# Mutating a nanobody against the RCK domain of YidE

The target is the C-terminal RCK domain of the putative transport protein YidE from Escherichia coli O8: DTSLSTKGTDLRVERVVVTNENVLGKRIRDLHFKERYDVVISRLNRAGVELVASGDISLQFGDILNLVGRPSAIDAVANVLGN

The starting binder is a 123-residue nanobody: DVQLVESGGGLVQPGGSLRLSCAASGFTISTYTVGWFRQAPGKEREFIGGIRWNVVNPYYAVSVKGRFTISRDNSKNTLYLQMNSLRPEDTAVYYCAANNKNVLYDPDAYDYWGQGTLVTVSS

Backbone model:
Amino acid sequence: DTSLSTKGTDLRVERVVVTNENVLGKRIRDLHFKERYDVVISRLNRAGVELVASGDISLQFGDILNLVGRPSAIDAVANVLGN
Amino acid sequence: DVQLVESGGGLVQPGGSLRLSCAASGFTISTYTVGWFRQAPGKEREFIGGIRWNVVNPYYAVSVKGRFTISRDNSKNTLYLQMNSLRPEDTAVYYCAANNKNVLYDPDAYDYWGQGTLVTVSS
Repeated sequence: DTSLSTKGTDLRVERVVVTNENVLGKRIRDLHFKERYDVVISRLNRAGVELVASGDISLQFGDILNLVGRPSAIDAVANVLGN
Repeated sequence: DVQLVESGGGLVQPGGSLRLSCAASGFTISTYTVGWFRQAPGKEREFIGGIRWNVVNPYYAVSVKGRFTISRDNSKNTLYLQMNSLRPEDTAVYYCAANNKNVLYDPDAYDYWGQGTLVTVSS
């Protein structure tokens, strides 16, 4: 909805599927998405089950991640996850 | 050779609808990130929506969300833009574009562009 943004920050929320073999088996904390891109994973869906996106979870093929961040940062993370 | 060809543009009254098609050849559309952009006279090209190749649902810019729908028909290798509730400010040349870098928002990252199809919304 209604957006009452008080700043020019343009945050997007996207759901992106993990398909890049190079990130499979890596823990969310080890990807450093927050530190590198200022992108937060707010939720993870695995095989239809919503999971808390804790740093201890290792990514699997087909995981759906809810990403929150600026457009350019989400593009960068989406490339990492789906390249 | 890679080619994107838009069609379906035209003149429509406010509140009307149009469906644009973007036929791809030379690559399989489902393995690329694809997007729709538009450019009104004197303005920069505006991202209006698209689909990352590894994403379930299309993403839409706020200006068109709820009015426009993006879909793919993989059997026809074609991307569609269904535009409903059209307004005069939707008047623009509409372009489809594709890239294999999984970049959605930045037009400079798209490698392939169609020639564009003009949509005019006017009474």

The site spans a target strand, from Arg12 to Val17, and a helix bearing Pro71, Asp75 and Ala78. From the binder's CDR2 loop, Arg52 forms salt bridges with target Glu14 and Asp75, while Asn54 pairs with the strand's backbone. CDR3 lies mainly against the helix. Numbering is sequential along each chain and follows no antibody scheme. All structures and binding outcomes here are predicted rather than measured.

## Leucine 104 to histidine

Binder Leu104, in CDR3, hydrogen-bonds through its backbone to target Asp75. In the prediction, histidine here seems to hurt binding. The variant has no reliable placement on the target, so contacts cannot explain the loss. The starting design remains the running best.

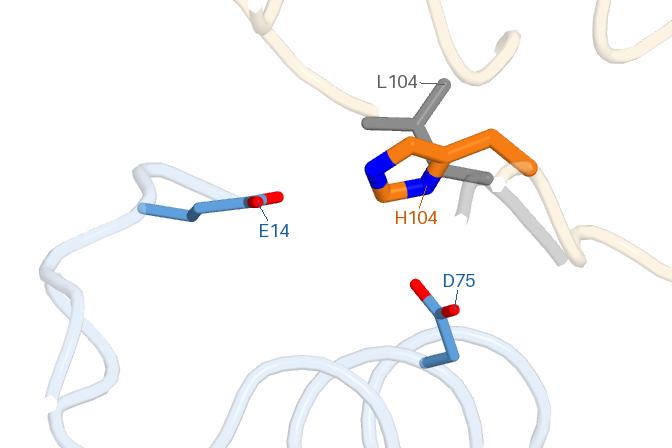
Leucine 104 to histidine beside target Glu14 and Asp75, with the old side chain gray, the new one orange and target residues blue. The close-ups each come from a single predicted structure, whose polar contacts are dashed; the text follows the consensus of the predictions, so the two can differ.

## Valine 103 to asparagine

Binder Val103 rests against target Asp75. Once asparagine is in the sequence, affinity is predicted to be much higher, and this variant becomes the running best. Asn103 hydrogen-bonds to target Asn79, as does the backbone of binder Asn102, while binder Asn54 gains a bond to target Thr19. An amide plausibly suits this polar part of the helix better than a hydrocarbon.

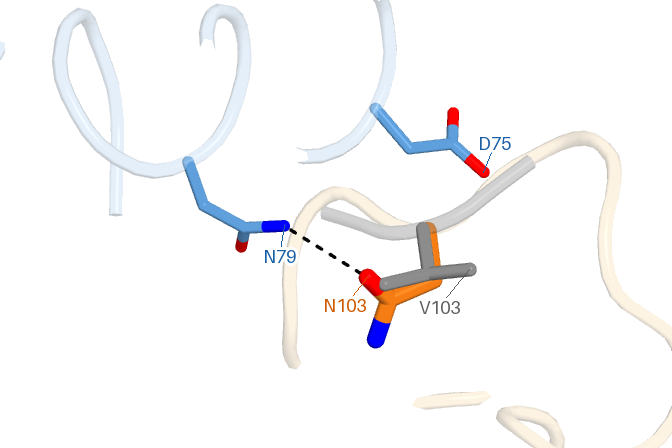
Valine 103 to asparagine, with target Asp75 and Asn79.

## Tryptophan 53 to glycine

Consider binder Trp53, in CDR2, which lies against target Gly82 and hydrogen-bonds to its backbone. Replacing it with glycine badly hurts predicted binding, and the mutation is dropped. No dependable complex emerges, leaving the cause uncertain.

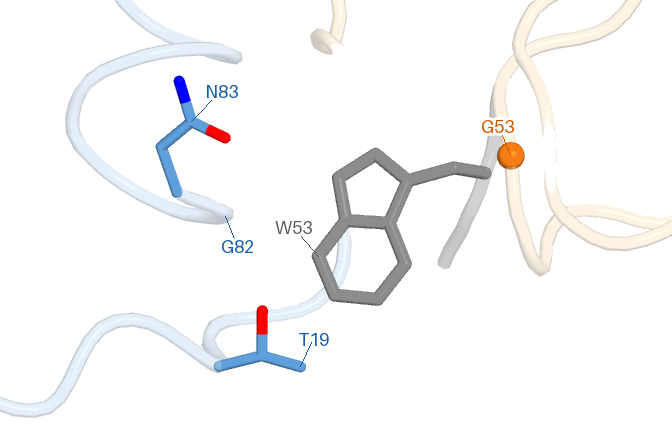
Tryptophan 53 to glycine, with target Thr19, Gly82 and Asn83.

## Tryptophan 53 to glycine and valine 55 to glycine

This round removes the same ring from beside target Gly82 and also mutates binder Val55, which grazes target Arg15, Val16 and Val17, to glycine. The pair reads as a gain for modelled binding, and both mutations enter the running best.

Gly53 holds no lasting contact, and Gly55 only brushes target Arg15. However, binder Asn54 recovers the backbone pairing with target Val17 seen at the start, while losing its bond to Thr19. Binder Arg52 gains packing against target Ile74 and Asp75 as binder Tyr105 loses it. Comparison with the previous round shows that Gly55 rescues the Gly53 design, perhaps by letting the loop settle against the strand. Its effect alongside Trp53 is untested.

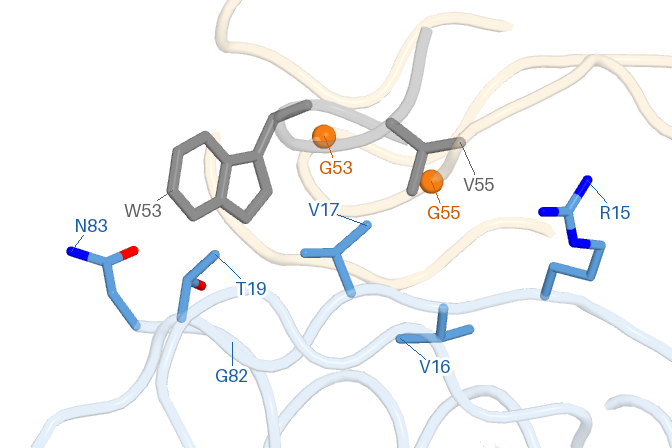
Tryptophan 53 and valine 55 to glycine, with target Arg15, Val16, Val17 and Gly82.

## Tyrosine 105 to lysine

Binder Tyr105 packs against target Glu14 and Pro71, hydrogen-bonds to Glu14, and bonds through its backbone to Asp75. Lysine probably impairs binding severely, according to the prediction, and is not kept. No convincing bound arrangement is found. Despite the nearby acids, a flexible positive side chain apparently cannot replace the phenol ring.

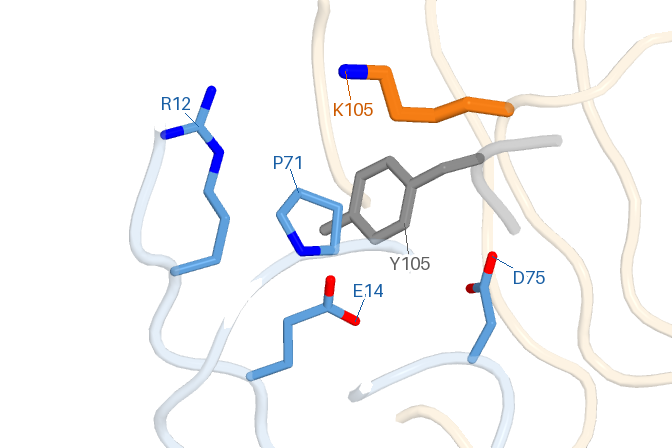
Tyrosine 105 to lysine, with target Arg12, Glu14, Pro71 and Asp75.

## Asparagine 54 to valine

Besides its backbone pairing, binder Asn54 hydrogen-bonds to the main chain of target Val17 and Ala78 and touches Gly82. There is reason to expect that valine makes binding weaker, so asparagine stays. Val54 preserves the pairing and packs against target Val16 and Gly82, but this seems a poor exchange for an amide that links strand and helix.

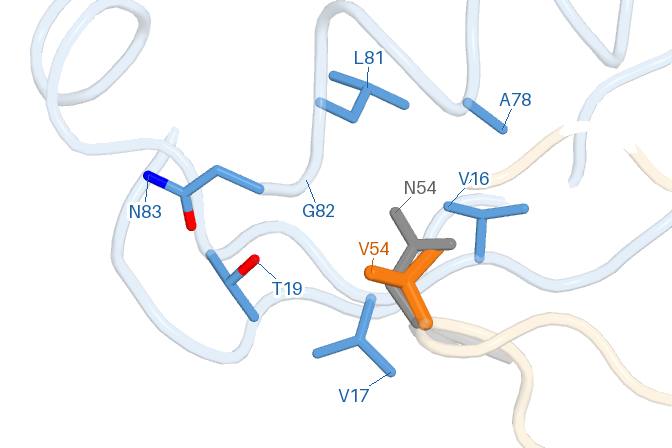
Asparagine 54 to valine, with target Val16, Val17, Ala78 and Gly82.

## Asparagine 54 to arginine and leucine 104 to glycine

Arginine replaces binder Asn54, the link between target Val17 and Ala78, while glycine replaces Leu104, whose backbone bonds to target Asp75. Together they seem to hurt computed binding greatly, and neither is kept. The nanobody shifts, with Arg54 only skimming target Val17, Thr19 and Asn83, and CDR2 losing contacts with target Arg15 and Ile74. Gly104 retains its backbone bond. Arginine may be too long here, but the two effects cannot be separated.

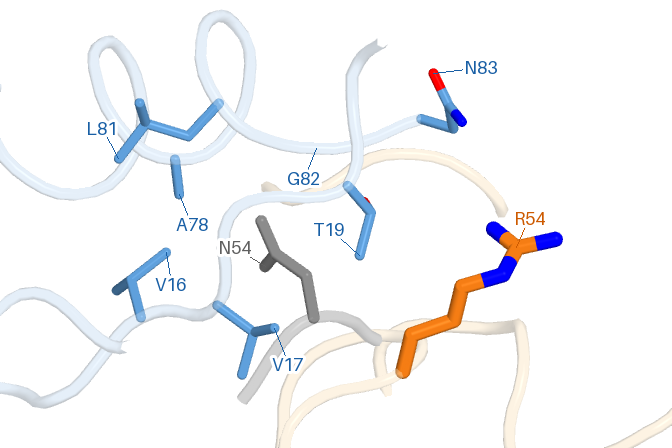
Asparagine 54 to arginine, with target Val17, Thr19, Ala78 and Asn83.

## Aspartate 108 to serine

Binder Asp108, in CDR3, has no persistent contact with the target. With serine in the sequence, predicted affinity is essentially unchanged, and the running best stands. Ser108 makes no lasting contact either, which probably explains why removing the charge matters so little.

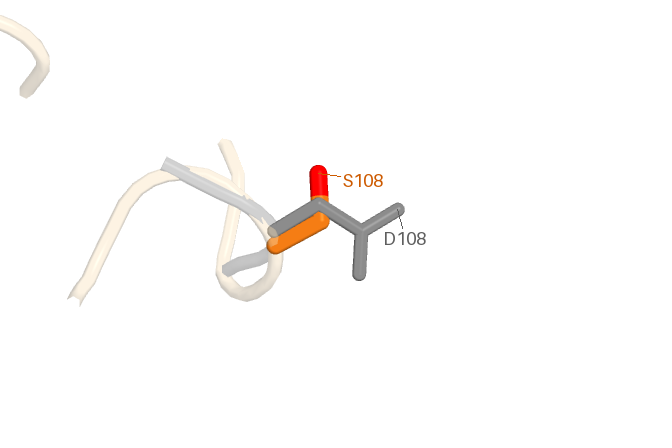
Aspartate 108 to serine, with no target residue near enough to draw.

## Asparagine 57 to arginine and tyrosine 59 to phenylalanine

Take next binder Asn57, which grazes target Arg15, and binder Tyr59, which leans on target Glu14 and bonds to the Arg15 backbone. Mutating them to arginine and phenylalanine sharply hurts predicted binding, and both are discarded. The variant cannot be placed reliably. Added positive charge near target Arg15, the missing hydroxyl, or both could be responsible.

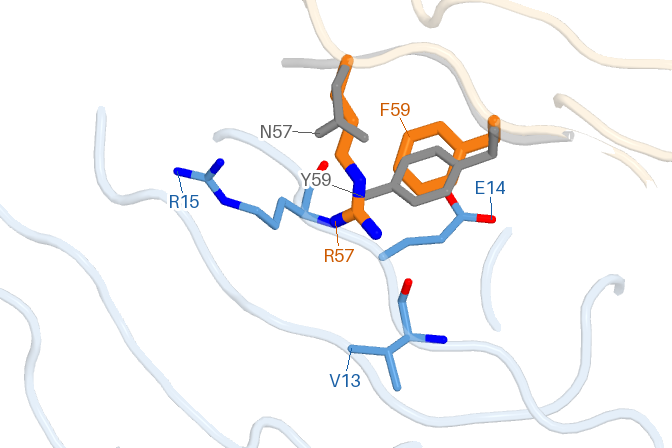
Asparagine 57 to arginine and tyrosine 59 to phenylalanine, overlaid on the earlier design's pose, with target Val13, Glu14 and Arg15.

## Asparagine 54 to glycine

Glycine removes the amide with which binder Asn54 reaches target Val17 and Ala78. This amounts to a loss for modelled binding and is not carried forward. Gly54 has no stable contact, and binder Arg52 and Val56 also lose packing. As with valine, the result suggests that the amide helps anchor CDR2.

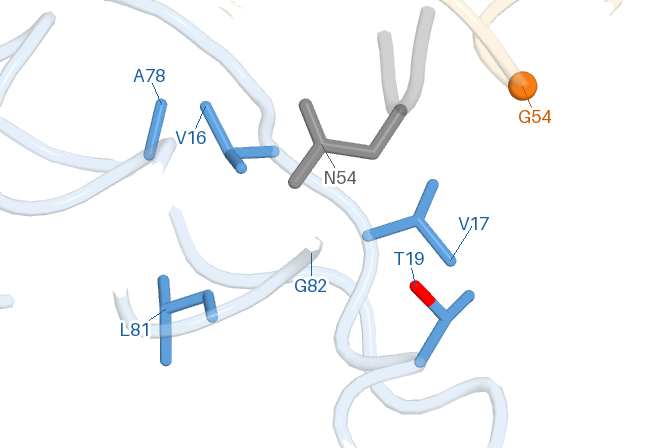
Asparagine 54 to glycine, with target Val17, Ala78 and Gly82.

## Tyrosine 59 to lysine

Binder Tyr59, which contacts target Glu14 and the Arg15 backbone, now changes alone. Lysine probably makes no real difference to predicted binding, and the running best keeps tyrosine. Lys59 lies against target Asp1 and Glu14 and bonds to the Val13 backbone. Binder Val56 gains backbone pairing with target Arg15, while binder Arg52 loses contact with target Ile74. These exchanges appear to balance.

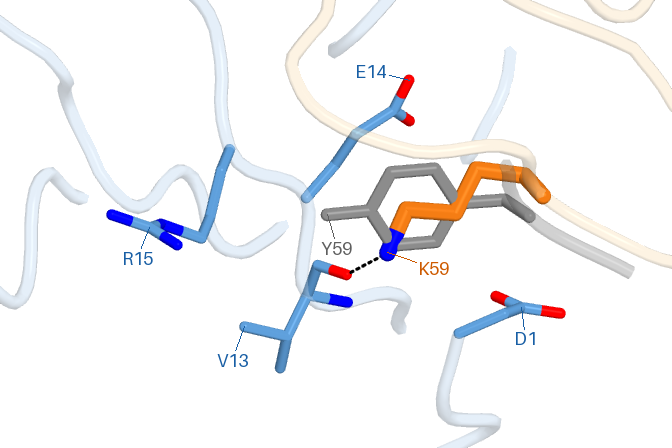
Tyrosine 59 to lysine, with target Asp1, Val13, Glu14 and Arg15.

## Valine 56 to tyrosine

Binder Val56 sits against target Arg15 and Ile64. Tyrosine is expected to make binding weaker, so valine is retained. Tyr56 still meets Ile64 but no longer packs against Arg15, suggesting that the compact side chain fits this spot better.

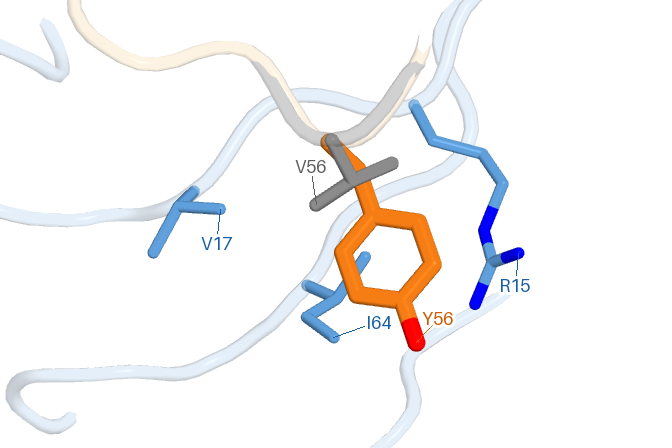
Valine 56 to tyrosine, with target Arg15, Val17 and Ile64.

## Asparagine 102 to lysine

Binder Asn102 rests on target Ala78 and Asn79, with a hydrogen bond from its backbone to Asn79. Lysine seems to hurt predicted binding substantially and is set aside. Lys102 keeps these contacts and adds target Gly82, but binder Asn54 loses its bonds to target Val17, and binder Arg52 leaves target Ile74. The long, charged side chain may unsettle the neighbouring CDR2.

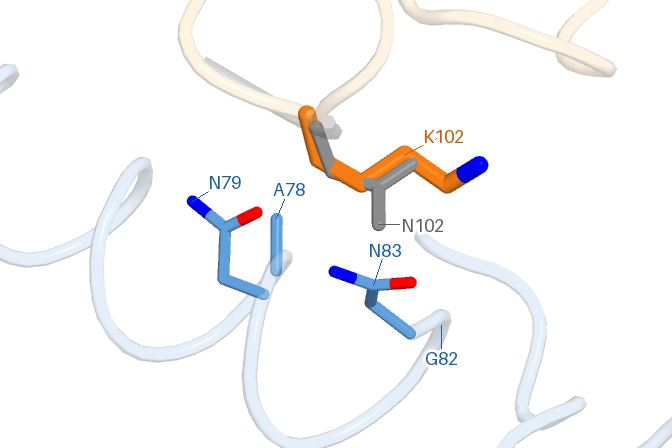
Asparagine 102 to lysine, with target Ala78, Asn79, Gly82 and Asn83.

## Asparagine 102 to aspartate

Aspartate keeps the shape of binder Asn102 but brings a negative charge to its contact with target Ala78 and Asn79. Once it is present, computed affinity is far lower, and asparagine stays. There is no trustworthy complex to inspect. One possibility is that a carboxylate is poorly tolerated near the helix's backbone carbonyls.

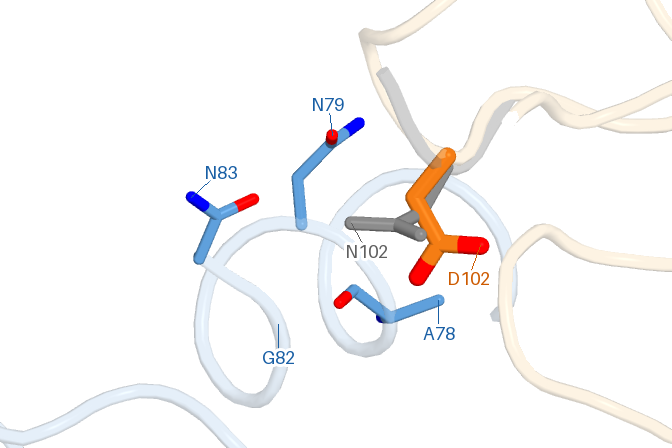
Asparagine 102 to aspartate, overlaid on the earlier design's pose, with target Ala78, Asn79, Gly82 and Asn83.

## Tyrosine 105 to threonine

We return to binder Tyr105, whose side chain engages target Glu14 and Pro71. Threonine hurts modelled binding severely and is not adopted. Thr105 bonds to target Asp75 through both backbone and side chain, but gives up Glu14 and Pro71. Binder Asn102 and Asn103 lose their bonds to target Asn79, and new contacts, including binder Tyr59 with target Arg12, do not compensate. Together with the lysine result, this suggests that tyrosine helps seat CDR3.

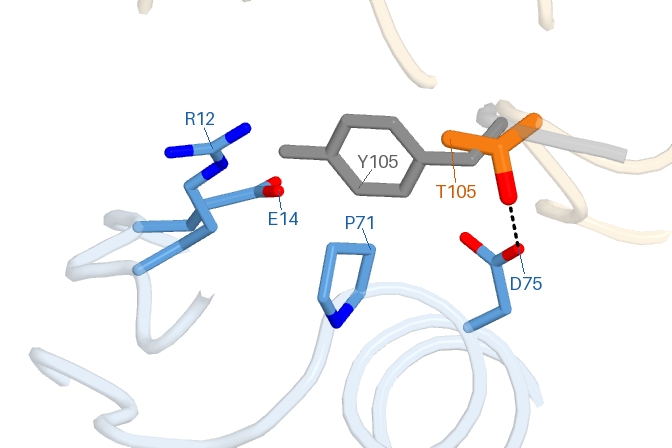
Tyrosine 105 to threonine, with target Arg12, Glu14, Pro71 and Asp75.

## Asparagine 103 to aspartate

Binder Asn103 hydrogen-bonds to target Asn79. On the computed evidence, aspartate is a large loss for binding, and the running best is unchanged. The variant finds no well-defined position. Its carboxylate cannot donate a hydrogen bond and may be repelled by target Asp75.

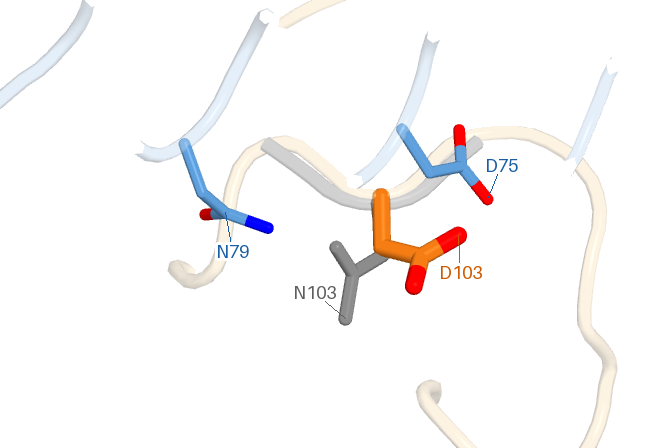
Asparagine 103 to aspartate, overlaid on the earlier design's pose, with target Asp75 and Asn79.

## Glycine 55 to tryptophan

Binder Gly55 makes only glancing contact with target Arg15. The prediction is that tryptophan probably impairs binding greatly, so glycine remains. Trp55 packs against target Arg15, Val17 and Ile64, but binder Asn54 loses its backbone pairing with target Val17 and its bond to Ala78. Binder Arg52 also parts from target Ile74. The added bulk appears to displace more valuable interactions.

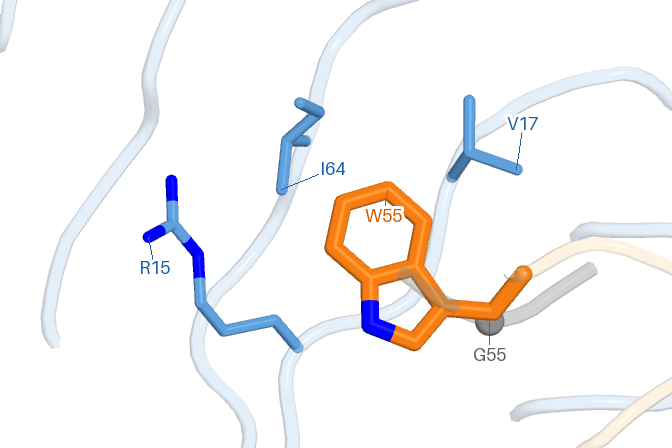
Glycine 55 to tryptophan, with target Arg15, Val17 and Ile64.

## Asparagine 102 to tyrosine

Tyrosine puts a large neutral ring where binder Asn102 meets target Ala78 and Asn79. There is reason to expect binding that is neither appreciably stronger nor weaker, and the mutation is not kept. Tyr102 preserves the old contacts, reaches target Gly82 and Asn83, and bonds to the Asn83 backbone, while binder Asn54 loses a bond to target Val17. Charge therefore seems a likelier problem at this position than size.

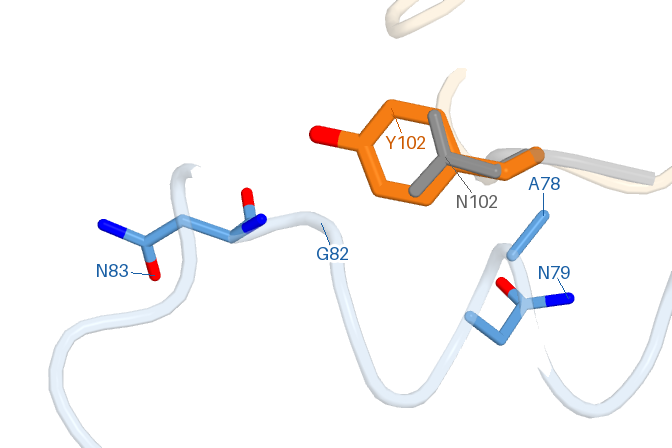
Asparagine 102 to tyrosine, with target Ala78, Asn79, Gly82 and Asn83.

## Asparagine 99 to leucine

Binder Asn99, at the base of CDR3, has no sustained contact with the target. Leucine seems to help predicted binding and joins the running best. Leu99 also stays off the target, although binder Asn103 gains packing against target Asp75. The contacts do little to explain the gain, which may reflect better support for the loop.

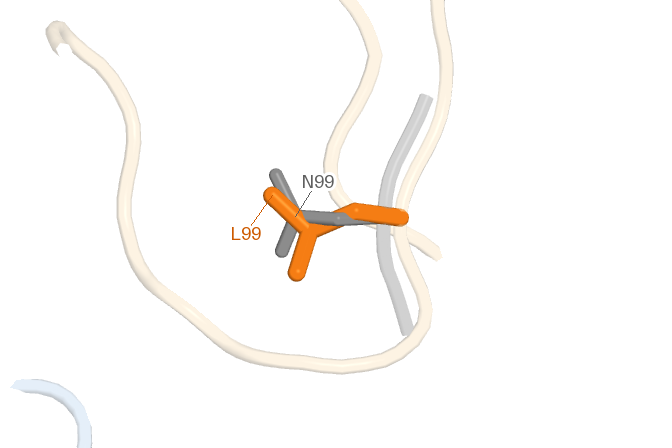
Asparagine 99 to leucine, with no target residue near enough to draw.

## The resulting design and what the target favors

The best design overall is: DVQLVESGGGLVQPGGSLRLSCAASGFTISTYTVGWFRQAPGKEREFIGGIRGNGVNPYYAVSVKGRFTISRDNSKNTLYLQMNSLRPEDTAVYYCAALNKNNLYDPDAYDYWGQGTLVTVSS

It carries tryptophan 53 to glycine, valine 55 to glycine, asparagine 99 to leucine and valine 103 to asparagine. It is predicted to bind far better than the starting nanobody, and its interface is modelled with confidence.

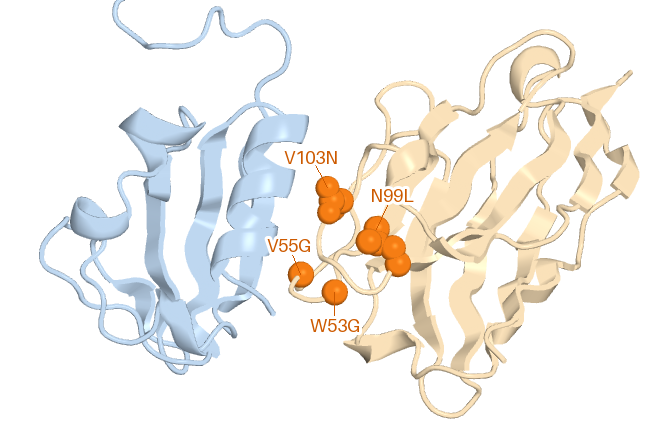
The whole final complex, with the target pale blue, the binder pale orange and side chains that differ from the start as orange spheres.

The predictions favor a binder that holds the target's strand and helix together through well-placed polar groups. In CDR2, Arg52 pairs with target Glu14 and Asp75, although no mutation tests it. Position 54 prefers asparagine, whose backbone pairs with target Val17 and whose amide reaches the main chain of Val17 and Ala78. Glycines at 53 and 55 are favored as a pair, and compact Val56 suits target Arg15 and Ile64. Binder position 59 accepts tyrosine or lysine, each able to lie along target Glu14 and donate a hydrogen bond to the strand.

In CDR3, the predictions favor a neutral residue at 102, asparagine at 103 to bond with target Asn79, and tyrosine at 105 against target Glu14 and Pro71. Leucine is preferred to histidine at binder position 104, whose backbone bonds to target Asp75, and to asparagine at 99, outside the direct interface. The changes to avoid are charge at 102, an acid at 103, loss of Asn54 or Tyr105, Gly53 without Gly55, large rings at 55 or 56, and Arg57 combined with Phe59. Extra local contact is not expected to help when it costs the hydrogen bonds that seat the loops.